# Nanobody swaps against an SRPBCC domain-containing protein

The target is an SRPBCC domain-containing protein from Rhodobacterales.

Target sequence: MTDQITPDTIKSERFLAAPPERVFQAWADREQRLEWDVPGNDWVIAEFQQDFREDGIETSRFGPEGDPVAESFGRFLNIDPPHRIVSAGVMRSASTGEVTSATMMTLHLEAEGDGTRLTLIDQSVFLGKGETADMRRHGWEEILDKLTRYIEQEGDE

Starting nanobody, numbered sequentially: QVQLVESGGGLVQSGDSLRLSCTASGRSISFLSMGWYRQAPGKRRELVADIFSSGDTNYADSVKGRFTISRDNTKDTVYLQMNSLKPEDTAVYYCNAIDEERFKFYWGKGTQVTVSS

Folding the sequences together gives this model.
């Protein structure tokens, strides 16, 4: 096999013009997650289930409509509203069923002025099954851009 | 592996009730998050309700107050009690399970619910 197990840490940061409580709810509320939590414009969440509590699970199956490509499975390890969520889990290929990565994800929300400094830390091992750190990094950048737009456009209602 | 078998669908009148059942085999539902999705013609499949192994539940806004999900671990069965049915509830209802220890999804083949006015 030419592919190897690759550890990587992805750190992303955003400023959002909303208080930490509002940003936290975008992660904690199942219906809100459906609005922003996939990369790109052509992908959808086919299934999403969330038991938002410590030791609860969170799962997402997503990709092009009618053709999901990825399944994430996670368990919440720590939830400290409105400031922190820590989860850990795996990504599976929807087509093969193989685990493609294992991840611990940390979300940290710190008040900054009238808004929030969001820090996302994704600590992963990629298992050489087609998912790469660069794909994950790009995916997070697109997702966080969508989150920012989702939150900052809400005030126009 | 895990098989899910739905039952209880059918044709009913507006205002009626139905109870759907989903029985799992190959795994105790004590390890499963289970739930119901529905797909109406021309629509995407949407979550109706789910119940986790913890007992926590979620409901779609469109069914809150009318539908109740419950589980009976001794029968490896999840129920969806659907009250005050409306024509817009017409859909194929799919049972879904997530193995919370093995991180796998399972789906039933679906059962048709048709609500006439």
């Amino acid at each position: 096999m030419t592919d190897q197990i690759t550890p990587d840490t992805i750190k992303s940061e955003r400023f959002l013009a909303a208080p930490p409580e509002r940003v936290f709810q975008a992660w904690a509320d199942r219906e809100q997650r459906l609005e922003w939590d996939v990369p790109g414009n052509d992908w959808v969440i086919a299934e999403f289930q969330q038991d938002f509590r410590e030791d609860g699970i969170e799962t997402s199956r997503f990709g092009p409509e009618g053709d999901p490509v990825a399944e994430s499975f996670g368990r919440f390890l720590n939830i400290d509203p409105p400031h922190r969520i820590v989860s850990a889990g795996v990504m599976r290929s929807a087509s093969t069923g193989e685990v493609t990565s294992a991840t611990m994800m940390t979300l940290h929300l710190e008040a900054e002025g009238d808004g929030t400094r969001l820090t996302l830390i994704d600590q992963s091992v990629f298992l050489g099954k087609g998912e790469t750190a660069d794909m994950r990094r790009h995916g997070w950048e697109e997702i966080l851009d969508k989150l920012t737009r989702y939150i900052e456009q809400e005030g126009d209602e | 592996q895990v098989q899910l078998v739905e039952s209880g669908g059918g044709l009913v009148q507006s205002g009626d009730s139905l109870r759907l059942s989903c029985t799992a085999s190959g795994r105790s539902i004590s390890f499963l998050s289970m739930g119901w999705y529905r797909q109406a013609p021309g629509k995407r499949r949407e979550l109706v309700a789910d119940i986790f192994s913890s007992g926590d539940t979620n409901y779609a806004d469109s069914v809150k107050g009318r539908f109740t999900i419950s589980r009976d671990n001794t029968k490896d069965t999840v129920y969806l009690q659907m009250n005050s049915l409306k024509p817009e509830d017409t859909a194929v209802y799919y049972c879904n399970a997530i193995d919370e220890e093995r991180f796998k999804f399972y789906w039933g083949k679906g059962t048709q619910v048709t609500v006439s006015s």

All structures and binding effects described here are computed, not measured.

## Trial 1: Lys104Glu

Binder Lys104, in CDR3, only grazes target Phe73 and Arg92. What does reversing its charge do?

Prediction: The swap is predicted to boost binding and becomes the baseline. Glu104 grazes only target Phe73, while binder Tyr37 gains contact with target Gln49 and binder Asp50 loses its hydrogen bond there. Removing a positive charge near target Arg92 may help.

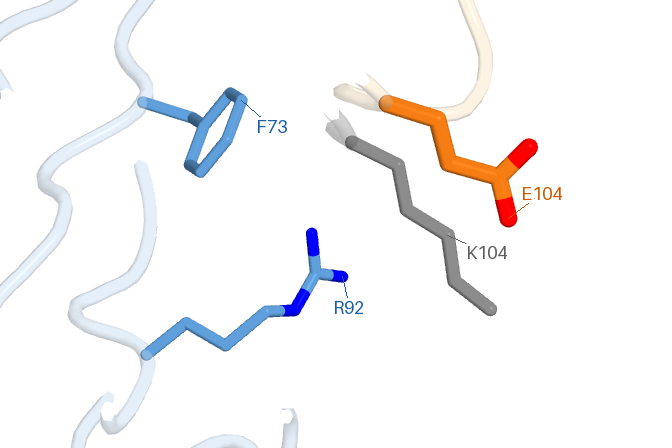
Lys104Glu beside target Phe73 and Arg92, with the old side chain gray, the new one orange and target residues blue. Only one of the repeated predictions is pictured each time, with dashes for its possible hydrogen bonds; only those that persist from model to model count as bonds in the text.

## Trial 2: Glu100Arg

Binder Glu100, in CDR3, rests against target Ile57 and makes a backbone hydrogen bond to Arg75. How does arginine fare here?

Prediction: By the model, this design is far less likely to bind, so the baseline stays. No reliable pose emerges, possibly because the new positive charge repels target Arg75.

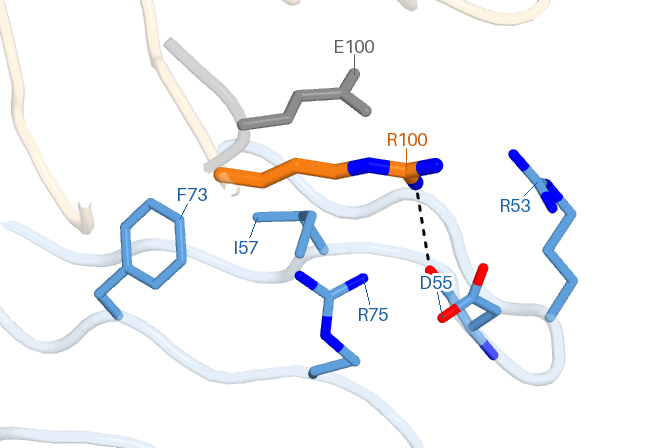
Glu100Arg with target Ile57, Phe73 and Arg75.

## Trial 3: Asn58Glu + Glu104Pro

Binder Asn58, in CDR2, hydrogen-bonds to the backbone of target Gln50, and binder Glu104 grazes target Phe73. What happens when both change?

Prediction: The pair is predicted to diminish binding and is dropped. Glu58 keeps the hydrogen bond, while Pro104 makes no lasting contact. Proline may strain CDR3, but neither swap is tested alone.

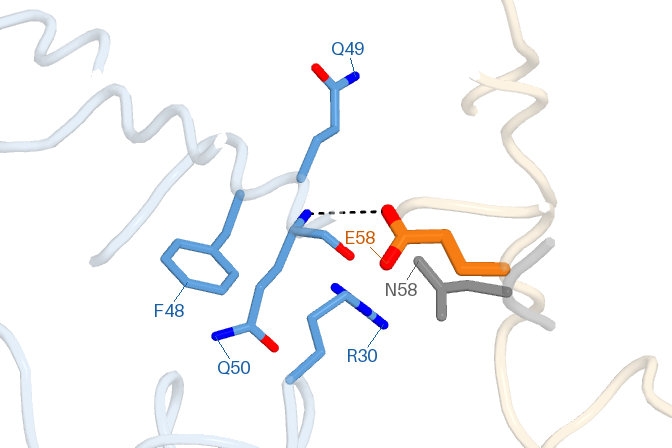
Asn58Glu with target Arg30, Phe48, Gln49 and Gln50.

## Trial 4: Phe52Tyr

Binder Phe52, in CDR2, nestles against target Gln49, Gln50, Asp51 and Ile57. What does adding a hydroxyl to its ring do?

Prediction: Tyrosine is predicted to destabilize the complex greatly, and Phe52 stays. The model finds no convincing placement for the binder. The site may be too snug for the hydroxyl.

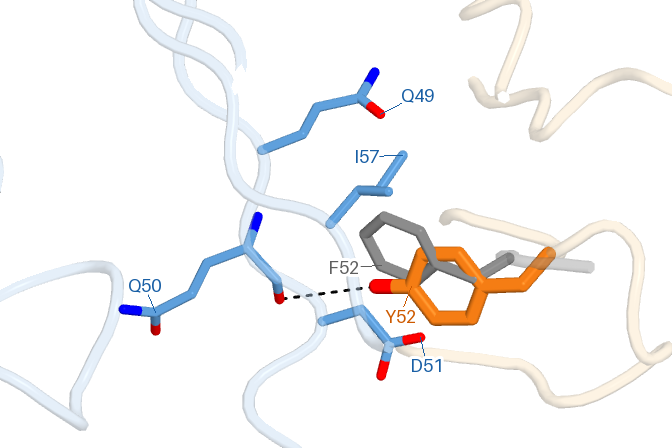
Phe52Tyr with target Gln49, Gln50, Asp51 and Ile57.

## Trial 5: Asn58Ser + Phe103Thr

Binder Asn58 bonds to the target's Gln50 backbone. In CDR3, Phe103 lies against target Phe73 and makes a backbone hydrogen bond to Arg92. What follows from shrinking both?

Prediction: The design is about as likely to bind as before, by the model, and the baseline stands. Ser58 loses its bond and merely brushes target Arg30, while Thr103 still touches target Phe73 and hydrogen-bonds to Arg92. New hydrogen bonds from binder Asp50 and Asp61 to target Gln49 and Glu31, respectively, may compensate.

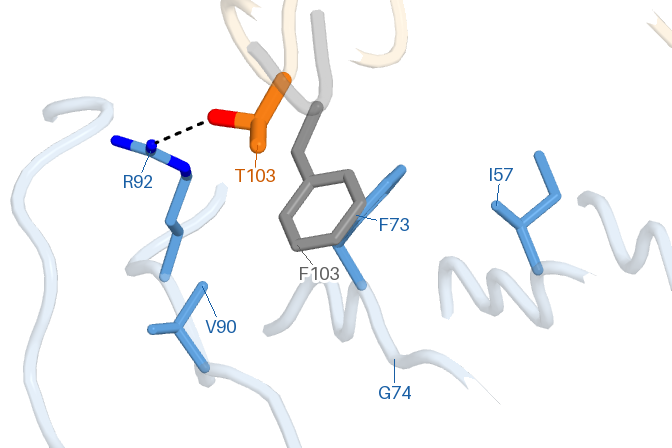
Phe103Thr with target Phe73, Val90 and Arg92.

## Trial 6: Phe52Tyr + Arg102Tyr

Binder Phe52 covers target Gln49 through Asp51 and Ile57, whereas Arg102, in CDR3, hardly reaches target Arg92. How do two tyrosines compare?

Prediction: This variant is predicted to bind far more weakly and is discarded. It has no dependable pose, as with Phe52Tyr alone, so that swap could explain the loss.

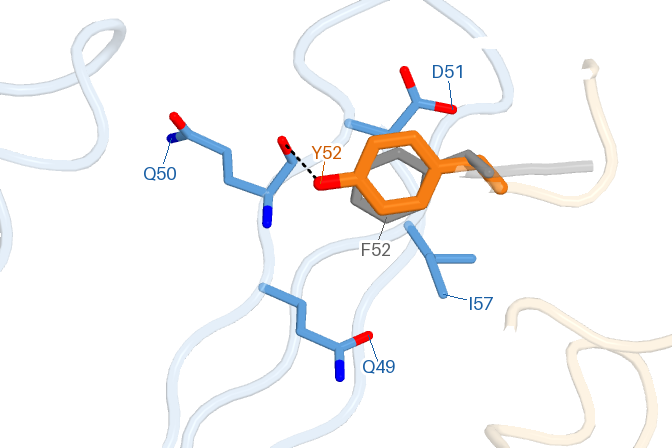
Phe52Tyr beside target Gln49, Gln50, Asp51 and Ile57.

## Trial 7: Phe52Met

What if flexible methionine replaces the binder's Phe52 ring against target Gln49, Gln50, Asp51 and Ile57?

Prediction: Methionine is predicted to diminish binding sharply, leaving the baseline unchanged. The model cannot place the binder with confidence. Hydrophobicity alone seems insufficient, and the flat ring probably matters.

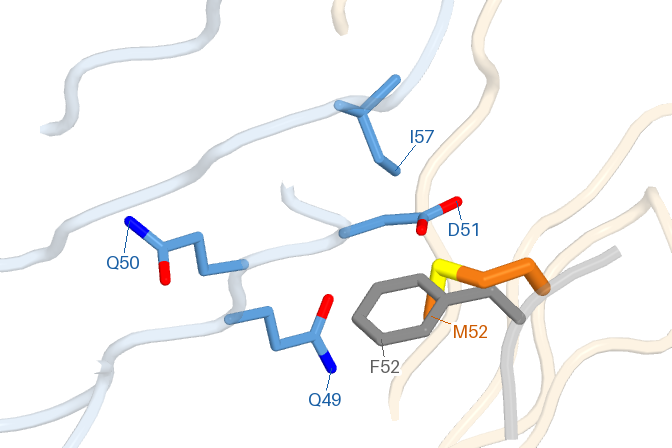
Phe52Met with target Gln49, Gln50, Asp51 and Ile57.

## Trial 8: Asp56Tyr

Binder Asp56, in CDR2, forms a salt bridge with target Arg53 but also presses against the like-charged target Asp51. What does a neutral aromatic residue do?

Prediction: The swap is predicted to destabilize the complex and is not kept. Tyr56 still touches target Asp51, but the salt bridge disappears, as does binder Phe105's contact with target Phe73. Relieving repulsion apparently falls short when no polar bond replaces the bridge.

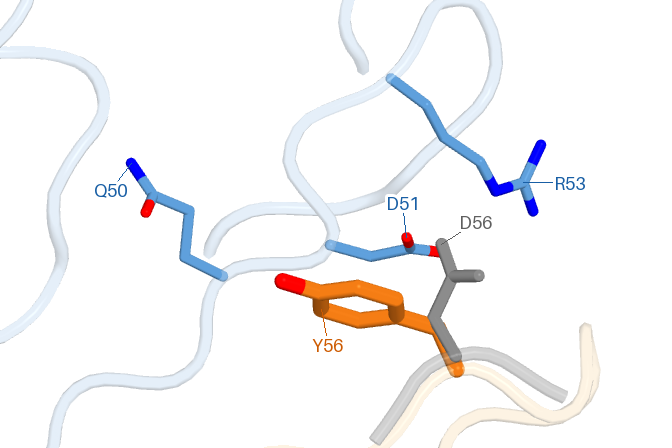
Asp56Tyr with target Gln50, Asp51 and Arg53.

## Trial 9: Phe52Lys + Glu100Ile

Binder Phe52 and Glu100 both touch target Ile57, the first also meeting Gln49 through Asp51 and the second Arg75. What if one gains a charge and the other loses one?

Prediction: The model makes this design far less likely to bind, so neither swap is kept. No trustworthy pose remains. Both positions are sensitive in earlier trials, so either change could be responsible.

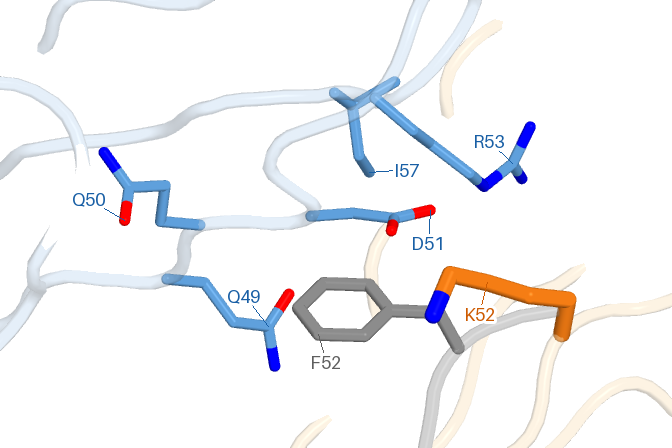
Phe52Lys with target Gln49, Gln50, Asp51, Arg53 and Ile57.

## Trial 10: Ile29Leu + Ser53Ile

Neither binder Ile29, in CDR1, nor Ser53, in CDR2, touches the target consistently. Does changing them matter?

Prediction: Together they are predicted to stabilize the complex, and both join the baseline. Neither new residue makes steady contact, but binder Glu100 gains a salt bridge with target Arg75. An effect on loop shape is possible, though the contacts reveal neither the mechanism nor which swap matters.

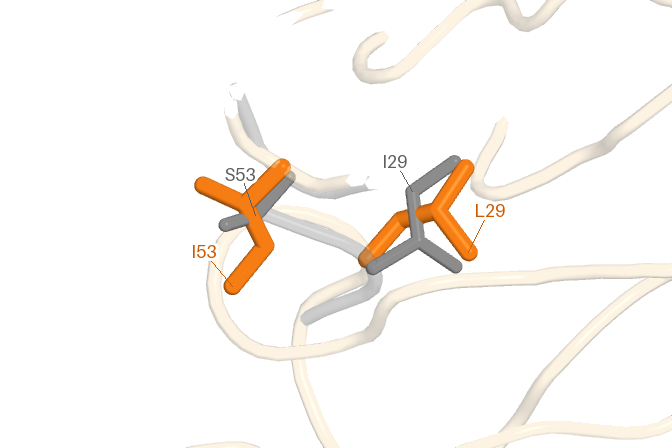
Ile29Leu + Ser53Ile, with no target residue near enough to draw.

## Trial 11: Asp56Pro

Binder Asp56 still sits against target Asp51 and pairs with Arg53. How does proline compare?

Prediction: The nanobody is predicted to bind more weakly, so the baseline holds. Pro56 scarcely reaches either target residue, and binder Glu100 loses its backbone bond to target Arg75. These losses probably outweigh gains elsewhere, such as binder Phe103 meeting target Val90.

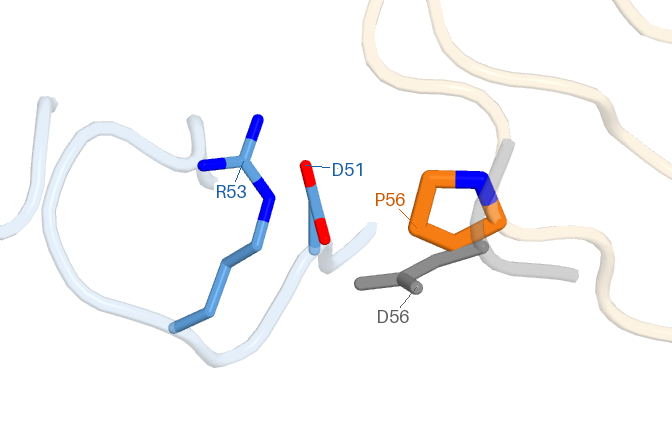
Asp56Pro with target Asp51 and Arg53.

## Trial 12: Ile98Val + Phe105Val

In the binder's CDR3, Ile98 contacts target Gln49, Ile57 and Thr59, and Phe105 contacts target Thr59 and Phe73. What do two valines do?

Prediction: They are predicted to diminish binding and are set aside. Val98 retains only target Ile57, and Val105 only target Phe73. The shorter side chains likely leave this strand surface poorly covered, though their separate effects are unknown.

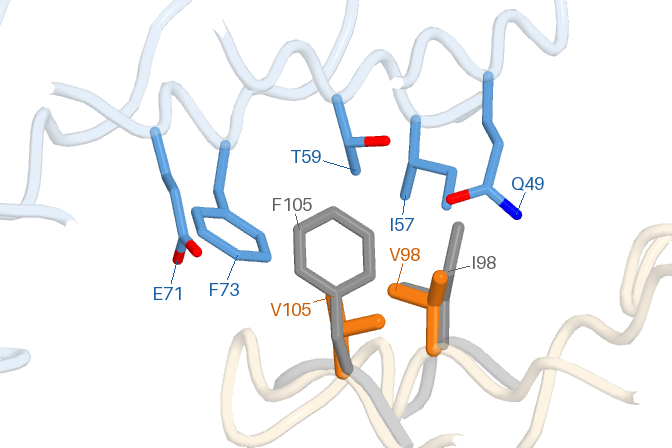
Ile98Val + Phe105Val with target Gln49, Ile57, Thr59, Glu71 and Phe73.

## Trial 13: Asp56His

Binder Asp56 faces both negative Asp51 and positive Arg53 on the target. What happens with histidine?

Prediction: This design is predicted to bind more tightly and becomes the baseline. His56 gives up the salt bridge but touches and hydrogen-bonds to target Asp51. Replacing repulsion with a polar bond, which neither tyrosine nor proline achieves, plausibly explains the gain.

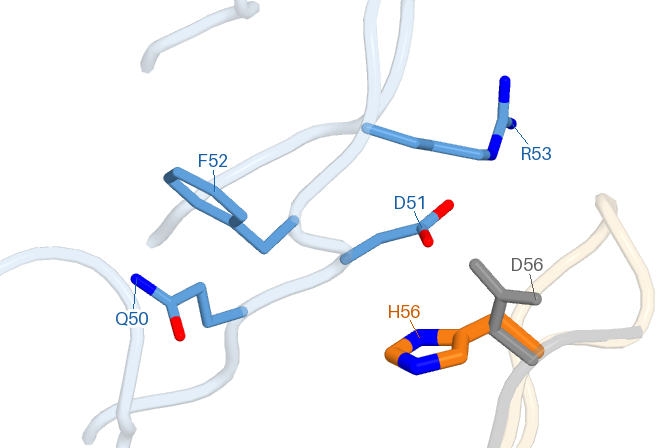
Asp56His with target Gln50, Asp51 and Arg53.

## Trial 14: Phe52Ile + Phe103Tyr

Binder Phe52 lies on target Gln49 through Asp51 and Ile57, while binder Phe103 engages target Phe73 and Arg92. What comes of replacing both?

Prediction: The pair is predicted to destabilize the complex severely and is rejected. The binder shifts, Ile52 makes no steady contact, and framework Tyr37 loses its hold on target Glu47 and Phe48. Tyr103 keeps its partners and adds target Val90, so Phe52Ile is the likelier cause, although it is not tested alone.

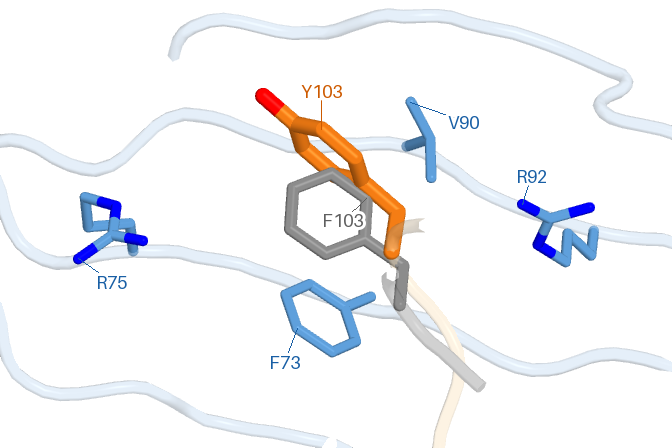
Phe103Tyr with target Phe73, Arg75, Val90 and Arg92.

## Trial 15: Glu100Ala

Binder Glu100 now touches target Ile57 and holds Arg75 through both a backbone hydrogen bond and a salt bridge. What does alanine do?

Prediction: Alanine is predicted to diminish binding greatly, so Glu100 stays. Ala100 only skims those target residues, and binder Tyr37, Leu47 and Asp50 lose contacts with target Gln49. Glutamate's reach and charge probably both contribute.

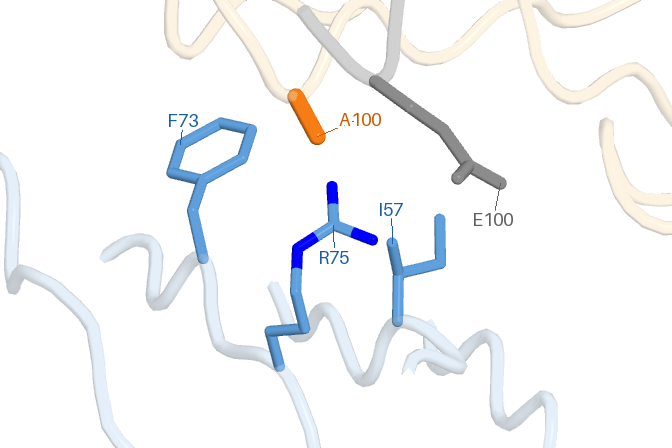
Glu100Ala with target Ile57, Phe73 and Arg75.

## Ile29Leu + Ser53Ile + Asp56His + Lys104Glu

The best design carries these four swaps. It is predicted to bind far more tightly than the starting nanobody, with moderate confidence in the modelled interface.

Final sequence: QVQLVESGGGLVQSGDSLRLSCTASGRSLSFLSMGWYRQAPGKRRELVADIFISGHTNYADSVKGRFTISRDNTKDTVYLQMNSLKPEDTAVYYCNAIDEERFEFYWGKGTQVTVSS

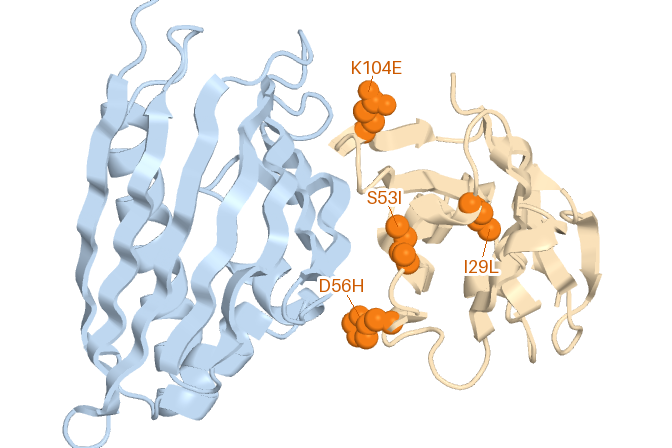
The final complex, with the target pale blue, the binder pale orange and the swapped side chains as orange spheres.

## What this target wants

The predictions favor phenylalanine at binder position 52, against target Gln49 through Asp51 and Ile57, and glutamate at binder position 100, paired with target Arg75. They also favor histidine at 56, bonded to target Asp51, and bulky hydrophobic side chains at 98 and 105, covering target Thr59 and Phe73. Framework Tyr37, Arg44, Arg45 and Trp107 extend the modelled interface but are never varied.

At the binder's periphery, the model prefers Glu104 to lysine and favors Leu29 together with Ile53. It tolerates Ser58 combined with Thr103. The predictions argue against replacing binder Phe52, even with tyrosine, removing or reversing the charge at 100, leaving 56 without a polar partner, shrinking 98 and 105 together, or combining Glu58 with Pro104.